# Side-chain changes in a nanobody against a Corynebacterium YbjN domain protein

The target was a YbjN domain-containing protein from Corynebacterium, and the sequence used may represent just one domain of it. The site combined a helix near the C-terminus with several strands and their adjoining loops.

Target sequence: MATETPETTETFTPLSFERATKAFDELGWQYDANEKTQTLQTGFSGIGMQVKFLAPNVIVATTVAVDAVKADRFEKLMAWARDYNLNNAYPSVSAFQDKENDLAALGVAYTMPGYWDYTEEQFRAHLTSAIDGVVNTCLAFLETFAPDVHQQVTQAQQQA

The binder was a 117-residue nanobody (VHH).

Starting design: QVQLQESGGGLVQAGGSLRLSCAASGSTSGINIYGWYRQAPGKQRELVAVISGGRTNYADSVKGRFTISRDNAKNTVYLQMDSLRPEDTAVYYCNALDTYGGLTSYWGQGTQVTVSS

Here is the predicted structure of the unmutated complex.
Amino acid sequence: MATETPETTETFTPLSFERATKAFDELGWQYDANEKTQTLQTGFSGIGMQVKFLAPNVIVATTVAVDAVKADRFEKLMAWARDYNLNNAYPSVSAFQDKENDLAALGVAYTMPGYWDYTEEQFRAHLTSAIDGVVNTCLAFLETFAPDVHQQVTQAQQQA
Amino acid sequence: QVQLQESGGGLVQAGGSLRLSCAASGSTSGINIYGWYRQAPGKQRELVAVISGGRTNYADSVKGRFTISRDNAKNTVYLQMDSLRPEDTAVYYCNALDTYGGLTSYWGQGTQVTVSS
Repeated sequence: MATETPETTETFTPLSFERATKAFDELGWQYDANEKTQTLQTGFSGIGMQVKFLAPNVIVATTVAVDAVKADRFEKLMAWARDYNLNNAYPSVSAFQDKENDLAALGVAYTMPGYWDYTEEQFRAHLTSAIDGVVNTCLAFLETFAPDVHQQVTQAQQQA
Repeated sequence: QVQLQESGGGLVQAGGSLRLSCAASGSTSGINIYGWYRQAPGKQRELVAVISGGRTNYADSVKGRFTISRDNAKNTVYLQMDSLRPEDTAVYYCNALDTYGGLTSYWGQGTQVTVSS
């Protein structure tokens, strides 16, 4: 006796930190959670990142700070970031300068707006797309600014 | 913070062997990827070998001659260099990537390898 389809019982709920941890658990993804800061720390394809709940939004973000990108390359990084944002719908990128440590770094972020509710399928699909976008953006940055680190990361993911 | 200390460099005749070690200390739990790089005078630093989990990869110039390995109990990464050639002469650097929560690169101070003809 067939009884039902999932689409007739779809539930829309607000975003929360607990939805992010539950999605990670169900997908079998490893993470460390900090309940006080509402932040998951995790990594995909050799790219570390955070998933943070900053009410009402869920933010997927990372910072890439490698020695090969020195502070004297900051203007090139700003130009790259501007062009990236103009040509790509997501994620957003920002150039940072840390003059004290002579570094330029890239911030990469995608915000899932939480001013409306999501089904579980919508949330999971959106979260996966955000993670993929952050990974691909970080790899594109490394290819341009630290090609040796790009090689190190990509070769670590391959069988020899 | 992570500190990397290389050792095992030195002078060797062509055809000889050396084993480099890289001991990692500090907050090492997020390190997933180790690499060995080398830099000859006047050249760019190049990636020689990488290890992540059970996976390894090598630059074409060293395949079959060099072997990267890891001892997790000792937090140490090795580079076994066999059939050494004068063109292998360089400062060898250990690198570690902390890939958890972000991407942060750590470098050792380097160890000199000199291969005489």

All structures and binding outcomes here were computed from models of the complex, not measured. Residues are numbered sequentially along each chain, not by an antibody scheme.

In the starting model, the binder's CDR1, CDR2 and framework residues Tyr37 and Leu47 lay against the target helix, around Gln152 and Ala156. CDR3 reached across to the strands, forming backbone hydrogen bonds with target Thr42, Gly48, Thr63 and Ala65. Each variant made one change to the current lead, the best design up to that point, and was compared with it.

## Tyr34 to Trp

Changing binder Tyr34 to Trp in CDR1 raised the predicted affinity. Both rings only grazed target Gln152, and elsewhere binder Arg55 lost its contact with target Gln159, so the contacts do not explain the gain. The larger indole may have supported the binder's own structure near the helix. This variant became the current lead.

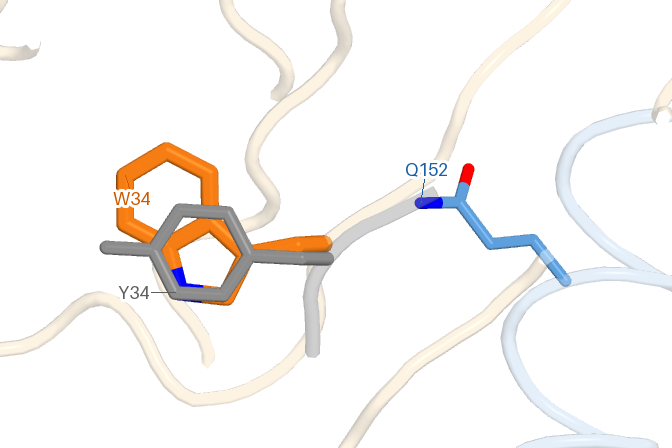
Tyr34 to Trp beside target Gln152, with the old side chain in gray, the new one in orange and target residues in blue. These views use one predicted model apiece and draw its polar contacts as dashes; a bond that most other predictions lack is treated as absent in the text.

## Val50 to His

With His in place of Val50 in CDR2, the nanobody was far less likely to bind, by the model. Valine had rested against Gln152 and Ala156 on the target helix, whereas the variant could not be placed on the target with confidence. A larger, polar ring probably fitted badly where a compact hydrophobic group had met the helix. Val50 stayed.

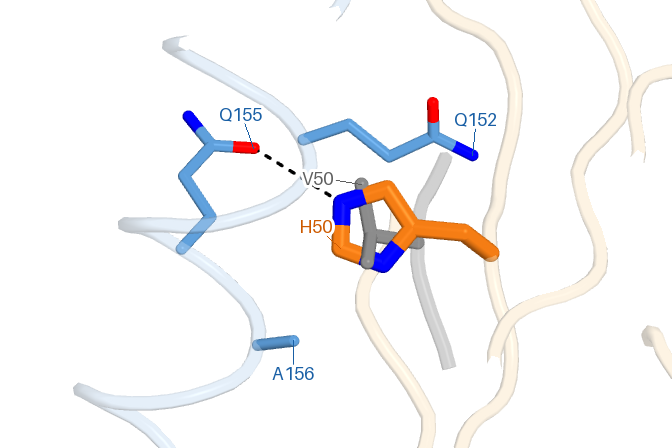
Val50 to His, with target Gln152, Gln155 and Ala156.

## Ser105 to Asp

The modelled interface deteriorated when Ser105 in CDR3 became Asp. Serine had made a backbone hydrogen bond with target Ala65 and touched Val66. The variant adopted a different pose, in which Asp105 merely brushed target Lys52. A carboxylate may have been unwelcome next to hydrophobic Val66 and acidic Asp67 in the original pose, and the change was dropped.

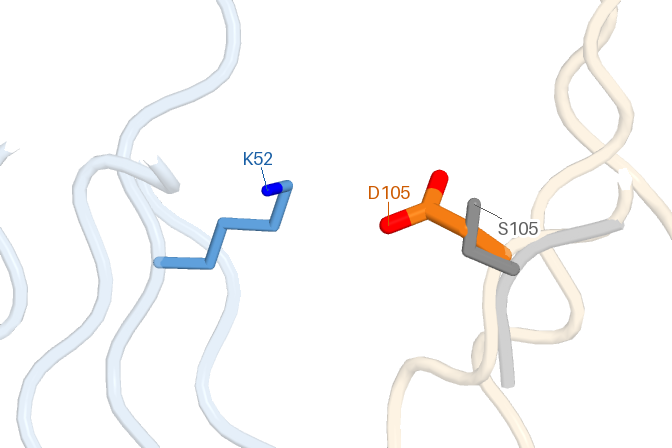
Ser105 to Asp near target Lys52, with the old binder laid onto the new pose.

## Leu103 to Ile

Swapping Leu103 for Ile in CDR3 left predicted affinity about the same. Both residues formed backbone hydrogen bonds with target Thr63 and Ala65 and contacted Val64, but isoleucine touched target Ile47 instead of Leu142. Binder Val50 also gained a contact with target Gln155, while binder Gly102 lost its backbone bond to target Gly48. These trades apparently balanced out, and the current lead kept leucine.

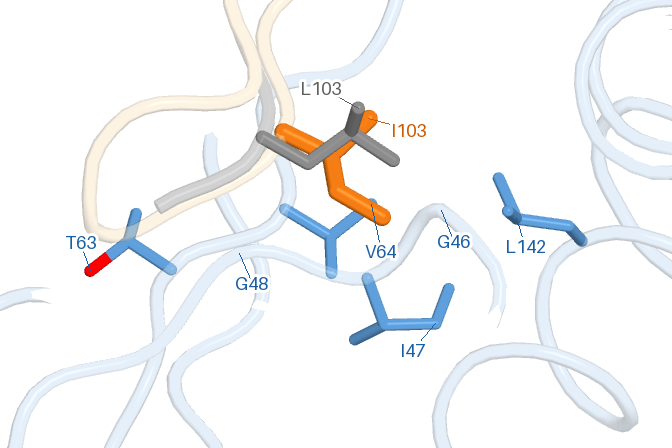
Leu103 to Ile among target Gly46, Ile47, Gly48, Thr63, Val64 and Leu142.

## Asn95 to Tyr

Replacing Asn95 with Tyr at the base of CDR3 sent predicted affinity sharply lower. Asparagine had hydrogen-bonded to target Gln152, and with tyrosine the model found no reliable arrangement of the complex. Several binder residues already surrounded that glutamine, so an aromatic ring probably crowded the spot while removing a well-placed amide. Asn95 was retained.

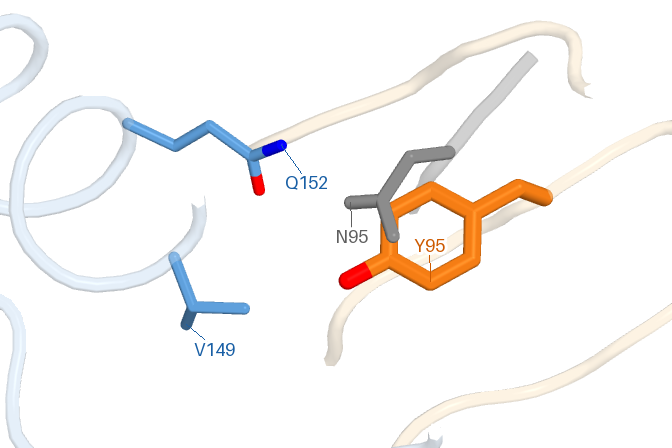
Asn95 to Tyr, with target Val149 and Gln152.

## Gly35 to Ser

Changing Gly35 to Ser in CDR1 made the modelled interface deteriorate badly. Glycine had been at the edge of contact with target Gln152, while serine pressed against it and formed a hydrogen bond. On contacts alone, that would look like a gain. One plausible reading is that glycine left room for Gln152 to settle among its other partners, and even a small side chain intruded. The change was discarded.

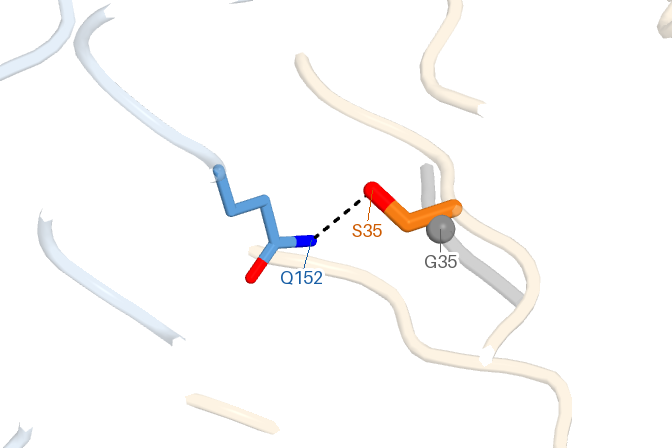
Gly35 to Ser next to target Gln152.

## Gly102 to Leu

Leu in place of Gly102 in CDR3 made binding much less likely, by the model. Glycine had formed a backbone hydrogen bond with target Gly48, and the leucine variant had no dependable pose. The loop ran close to the target's strands here, probably too close to accommodate a bulky side chain. The current lead was unchanged.

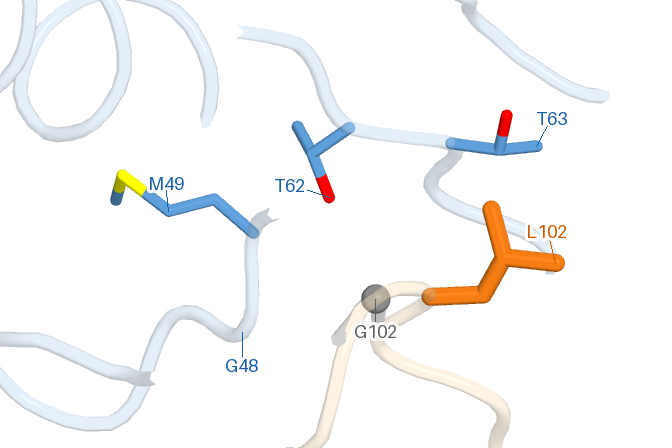
Gly102 to Leu, with the variant laid onto the earlier design's pose beside target Gly48, Met49, Thr62 and Thr63.

## Tyr100 to Arg

Predicted affinity rose when Tyr100 in CDR3 became Arg. Tyrosine had lain against target Asp32 and Gln41, with a hydrogen bond to Asp32. Arginine formed a salt bridge with Asp32 and both contacted and hydrogen-bonded to Gln41. Its long, positively charged side chain plausibly suited this acidic, polar patch, though that need not have been the only way to fill it. Arg100 was carried forward alongside Trp34.

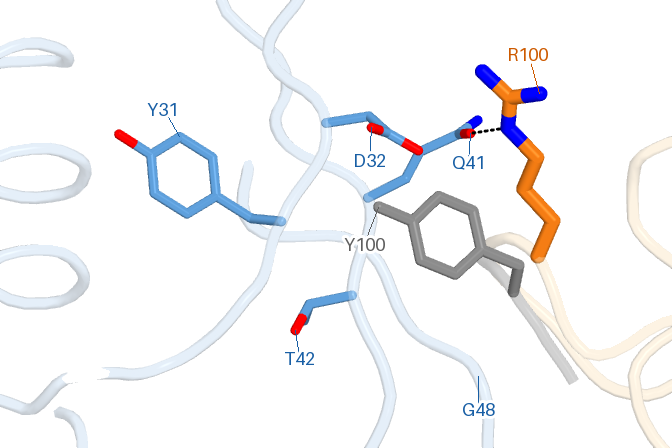
Tyr100 to Arg, with target Tyr31, Asp32, Gln41, Thr42 and Gly48.

## Leu103 to Thr

Changing Leu103 to Thr improved the modelled interface. Threonine kept the backbone bonds to target Thr63 and Ala65 and the contact with Val64. It gave up target Leu142 but added a hydrogen bond to the backbone of Gly48, while binder Arg100 lost its hydrogen bond to target Gln41.

Isoleucine, which also branches at the beta carbon, had brought no gain, so threonine's hydroxyl or smaller size was the likelier advantage. Thr103 joined the current lead.

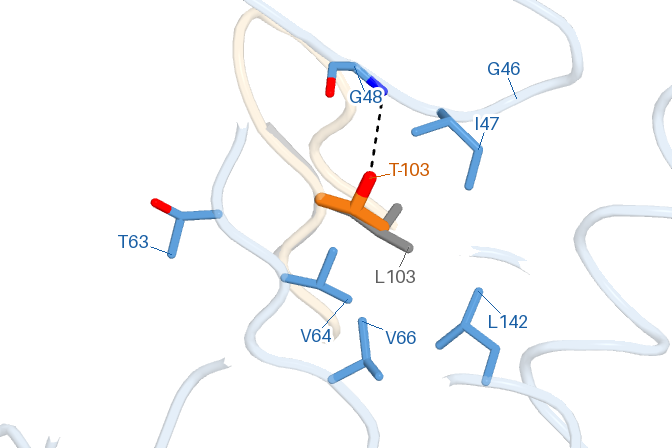
Leu103 to Thr among target Gly46, Ile47, Gly48, Thr63, Val64, Val66 and Leu142.

## Thr104 to Ile

The Thr104 to Ile variant in CDR3 was about as likely to bind as the current lead, by the model. Isoleucine turned a marginal contact with target Ala65 into a fuller one, but neighbouring binder Thr103 lost its hydrogen bond to target Gly48. The extra hydrophobic contact may simply have offset that loss. Thr104 remained.

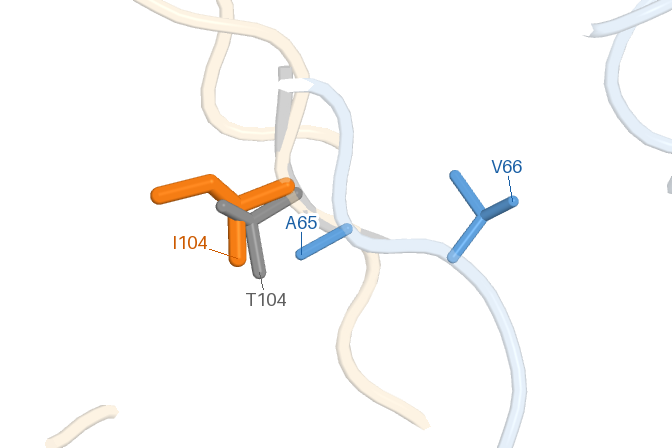
Thr104 to Ile beside target Ala65 and Val66.

## Gly102 to Ala

Putting Ala at binder position 102 in place of Gly made no real difference to predicted affinity. The backbone bond to target Gly48 disappeared, and alanine made only faint contact with Gly48, Met49, Thr62 and Thr63. A methyl group evidently fitted where leucine had not, but offered no advantage, so glycine stayed.

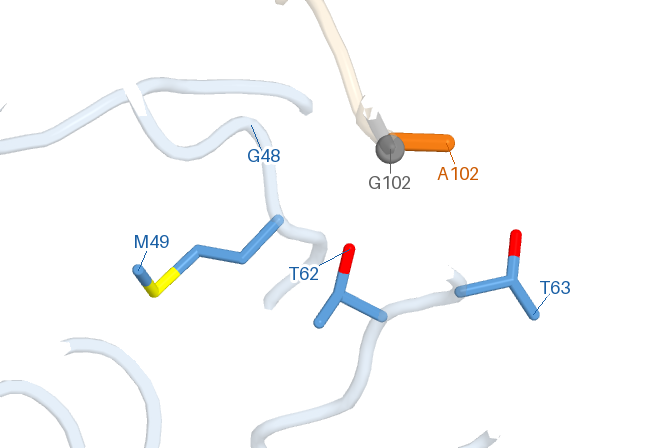
Gly102 to Ala facing target Gly48, Met49, Thr62 and Thr63.

## Ser105 to Ala

With Ser105 changed to Ala, the nanobody was more likely to bind, by the model. Alanine preserved the backbone bond to target Ala65 and the contact with Val66, while binder Gly102 lost its backbone bond to target Gly48. No new contact accounts for the gain. A small nonpolar group may have suited Val66 better than a hydroxyl did, which would also fit the poorer result with charged aspartate. This variant became the current lead.

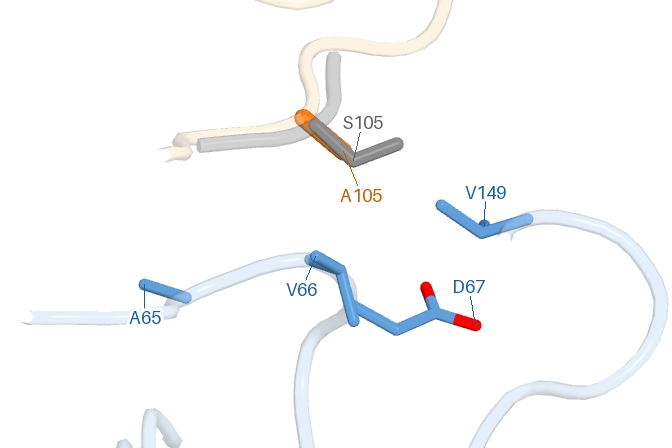
Ser105 to Ala, with target Ala65, Val66, Asp67 and Val149.

## Arg100 to Phe

The modelled interface held about level when Arg100 became Phe. The salt bridge to target Asp32 was lost, but the ring spread across Tyr31, Asp32, Gln41 and Thr42, and binder Gly101 gained a backbone bond with target Thr42. Broad aromatic contact could apparently substitute for the charge pair. The contacts leave it unclear why phenylalanine matched arginine when tyrosine, in an earlier background, had not. Arg100 was kept.

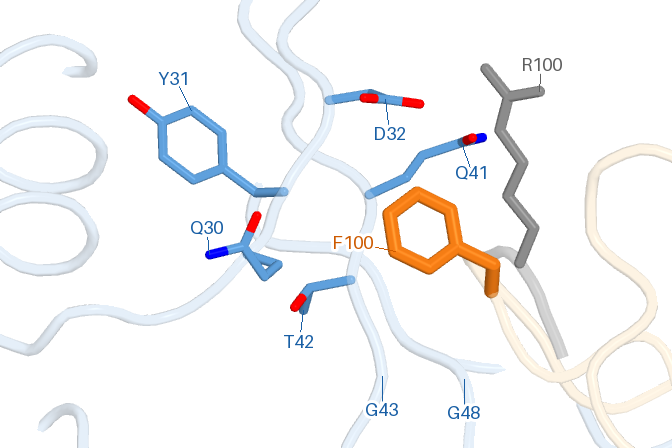
Arg100 to Phe, with target Gln30, Tyr31, Asp32, Gln41, Thr42, Gly43 and Gly48.

## Gly102 to Val

Predicted affinity was far lower after Gly102 was changed to Val. Like glycine in the current lead, valine only skimmed target Gly48, Met49, Thr62 and Thr63, and binder Gly101 even gained a backbone bond with target Thr42. The contacts therefore do not explain the drop. Taken with leucine and alanine, it suggests that anything much larger than a methyl group strained or crowded the loop. The change was not adopted.

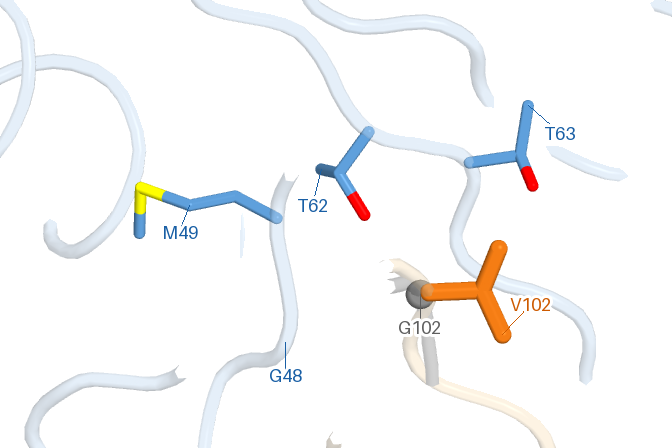
Gly102 to Val facing target Gly48, Met49, Thr62 and Thr63.

## Gly102 to Ala again

Gly102 to Ala, now tested with Ala105 present, again left the modelled interface essentially as good as before. Both residues made the same light contacts with target Gly48, Met49, Thr62 and Thr63. Binder Gly101 gained a backbone bond with target Thr42, and binder Arg100 stopped resting against target Gln41. With no net benefit, the current lead kept glycine.

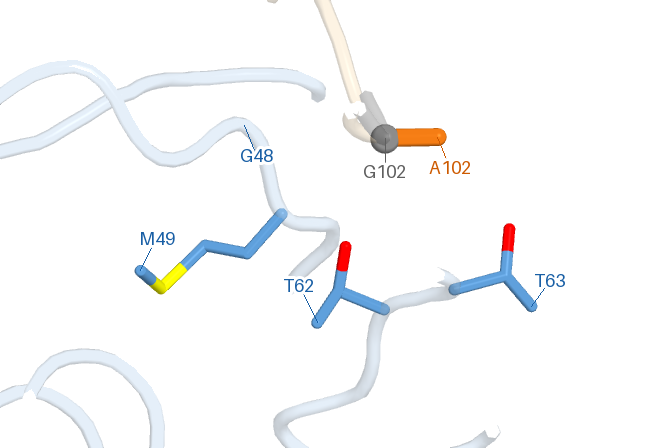
Gly102 to Ala in the Ala105 background, with target Gly48, Met49, Thr62 and Thr63.

## The resulting design

The best design overall combined Tyr34 to Trp, Tyr100 to Arg, Leu103 to Thr and Ser105 to Ala. Its predicted affinity was far higher than that of the starting design, and its interface was modelled with confidence.

Final design: QVQLQESGGGLVQAGGSLRLSCAASGSTSGINIWGWYRQAPGKQRELVAVISGGRTNYADSVKGRFTISRDNAKNTVYLQMDSLRPEDTAVYYCNALDTRGGTTAYWGQGTQVTVSS

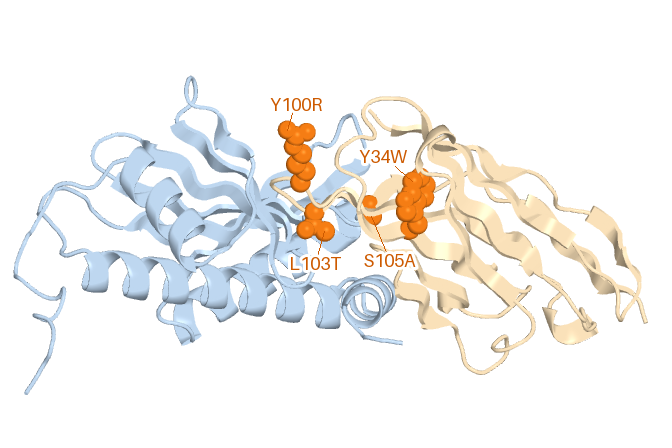
The whole final complex, with the target in pale blue, the binder in pale orange and the side chains that differ from the start as orange spheres.

## What this target wants from a binder

On the helix, the predictions favored a close fit around target Gln152. Binder Tyr37 and Asn95 hydrogen-bonded to it, while Ile33, Leu47, Val50 and Leu97 supplied hydrophobic contact. Further along, binder Arg55 and Asn57 bonded to the helix backbone, and Arg45 formed a salt bridge with target Asp148. Of these positions, only 50 and 95 were varied, and both fared far worse with a ring. Nearby, the models preferred Trp at binder position 34 and Gly at 35, where serine was costly despite its added hydrogen bond.

Along the strands, the predictions favored a CDR3 that paired its backbone with target Thr63 and Ala65 and kept its side chains modest. That meant Gly or Ala at 102, small polar Thr at 103, and nonpolar Ala at 105 beside target Val66, with either Thr or Ile tolerated at 104. Position 100 had room for a large residue, either Arg to pair with target Asp32 or Phe to cover the same patch. The choices to avoid, by the model, were added bulk around target Gln152, Val or Leu at binder position 102, and Asp at 105.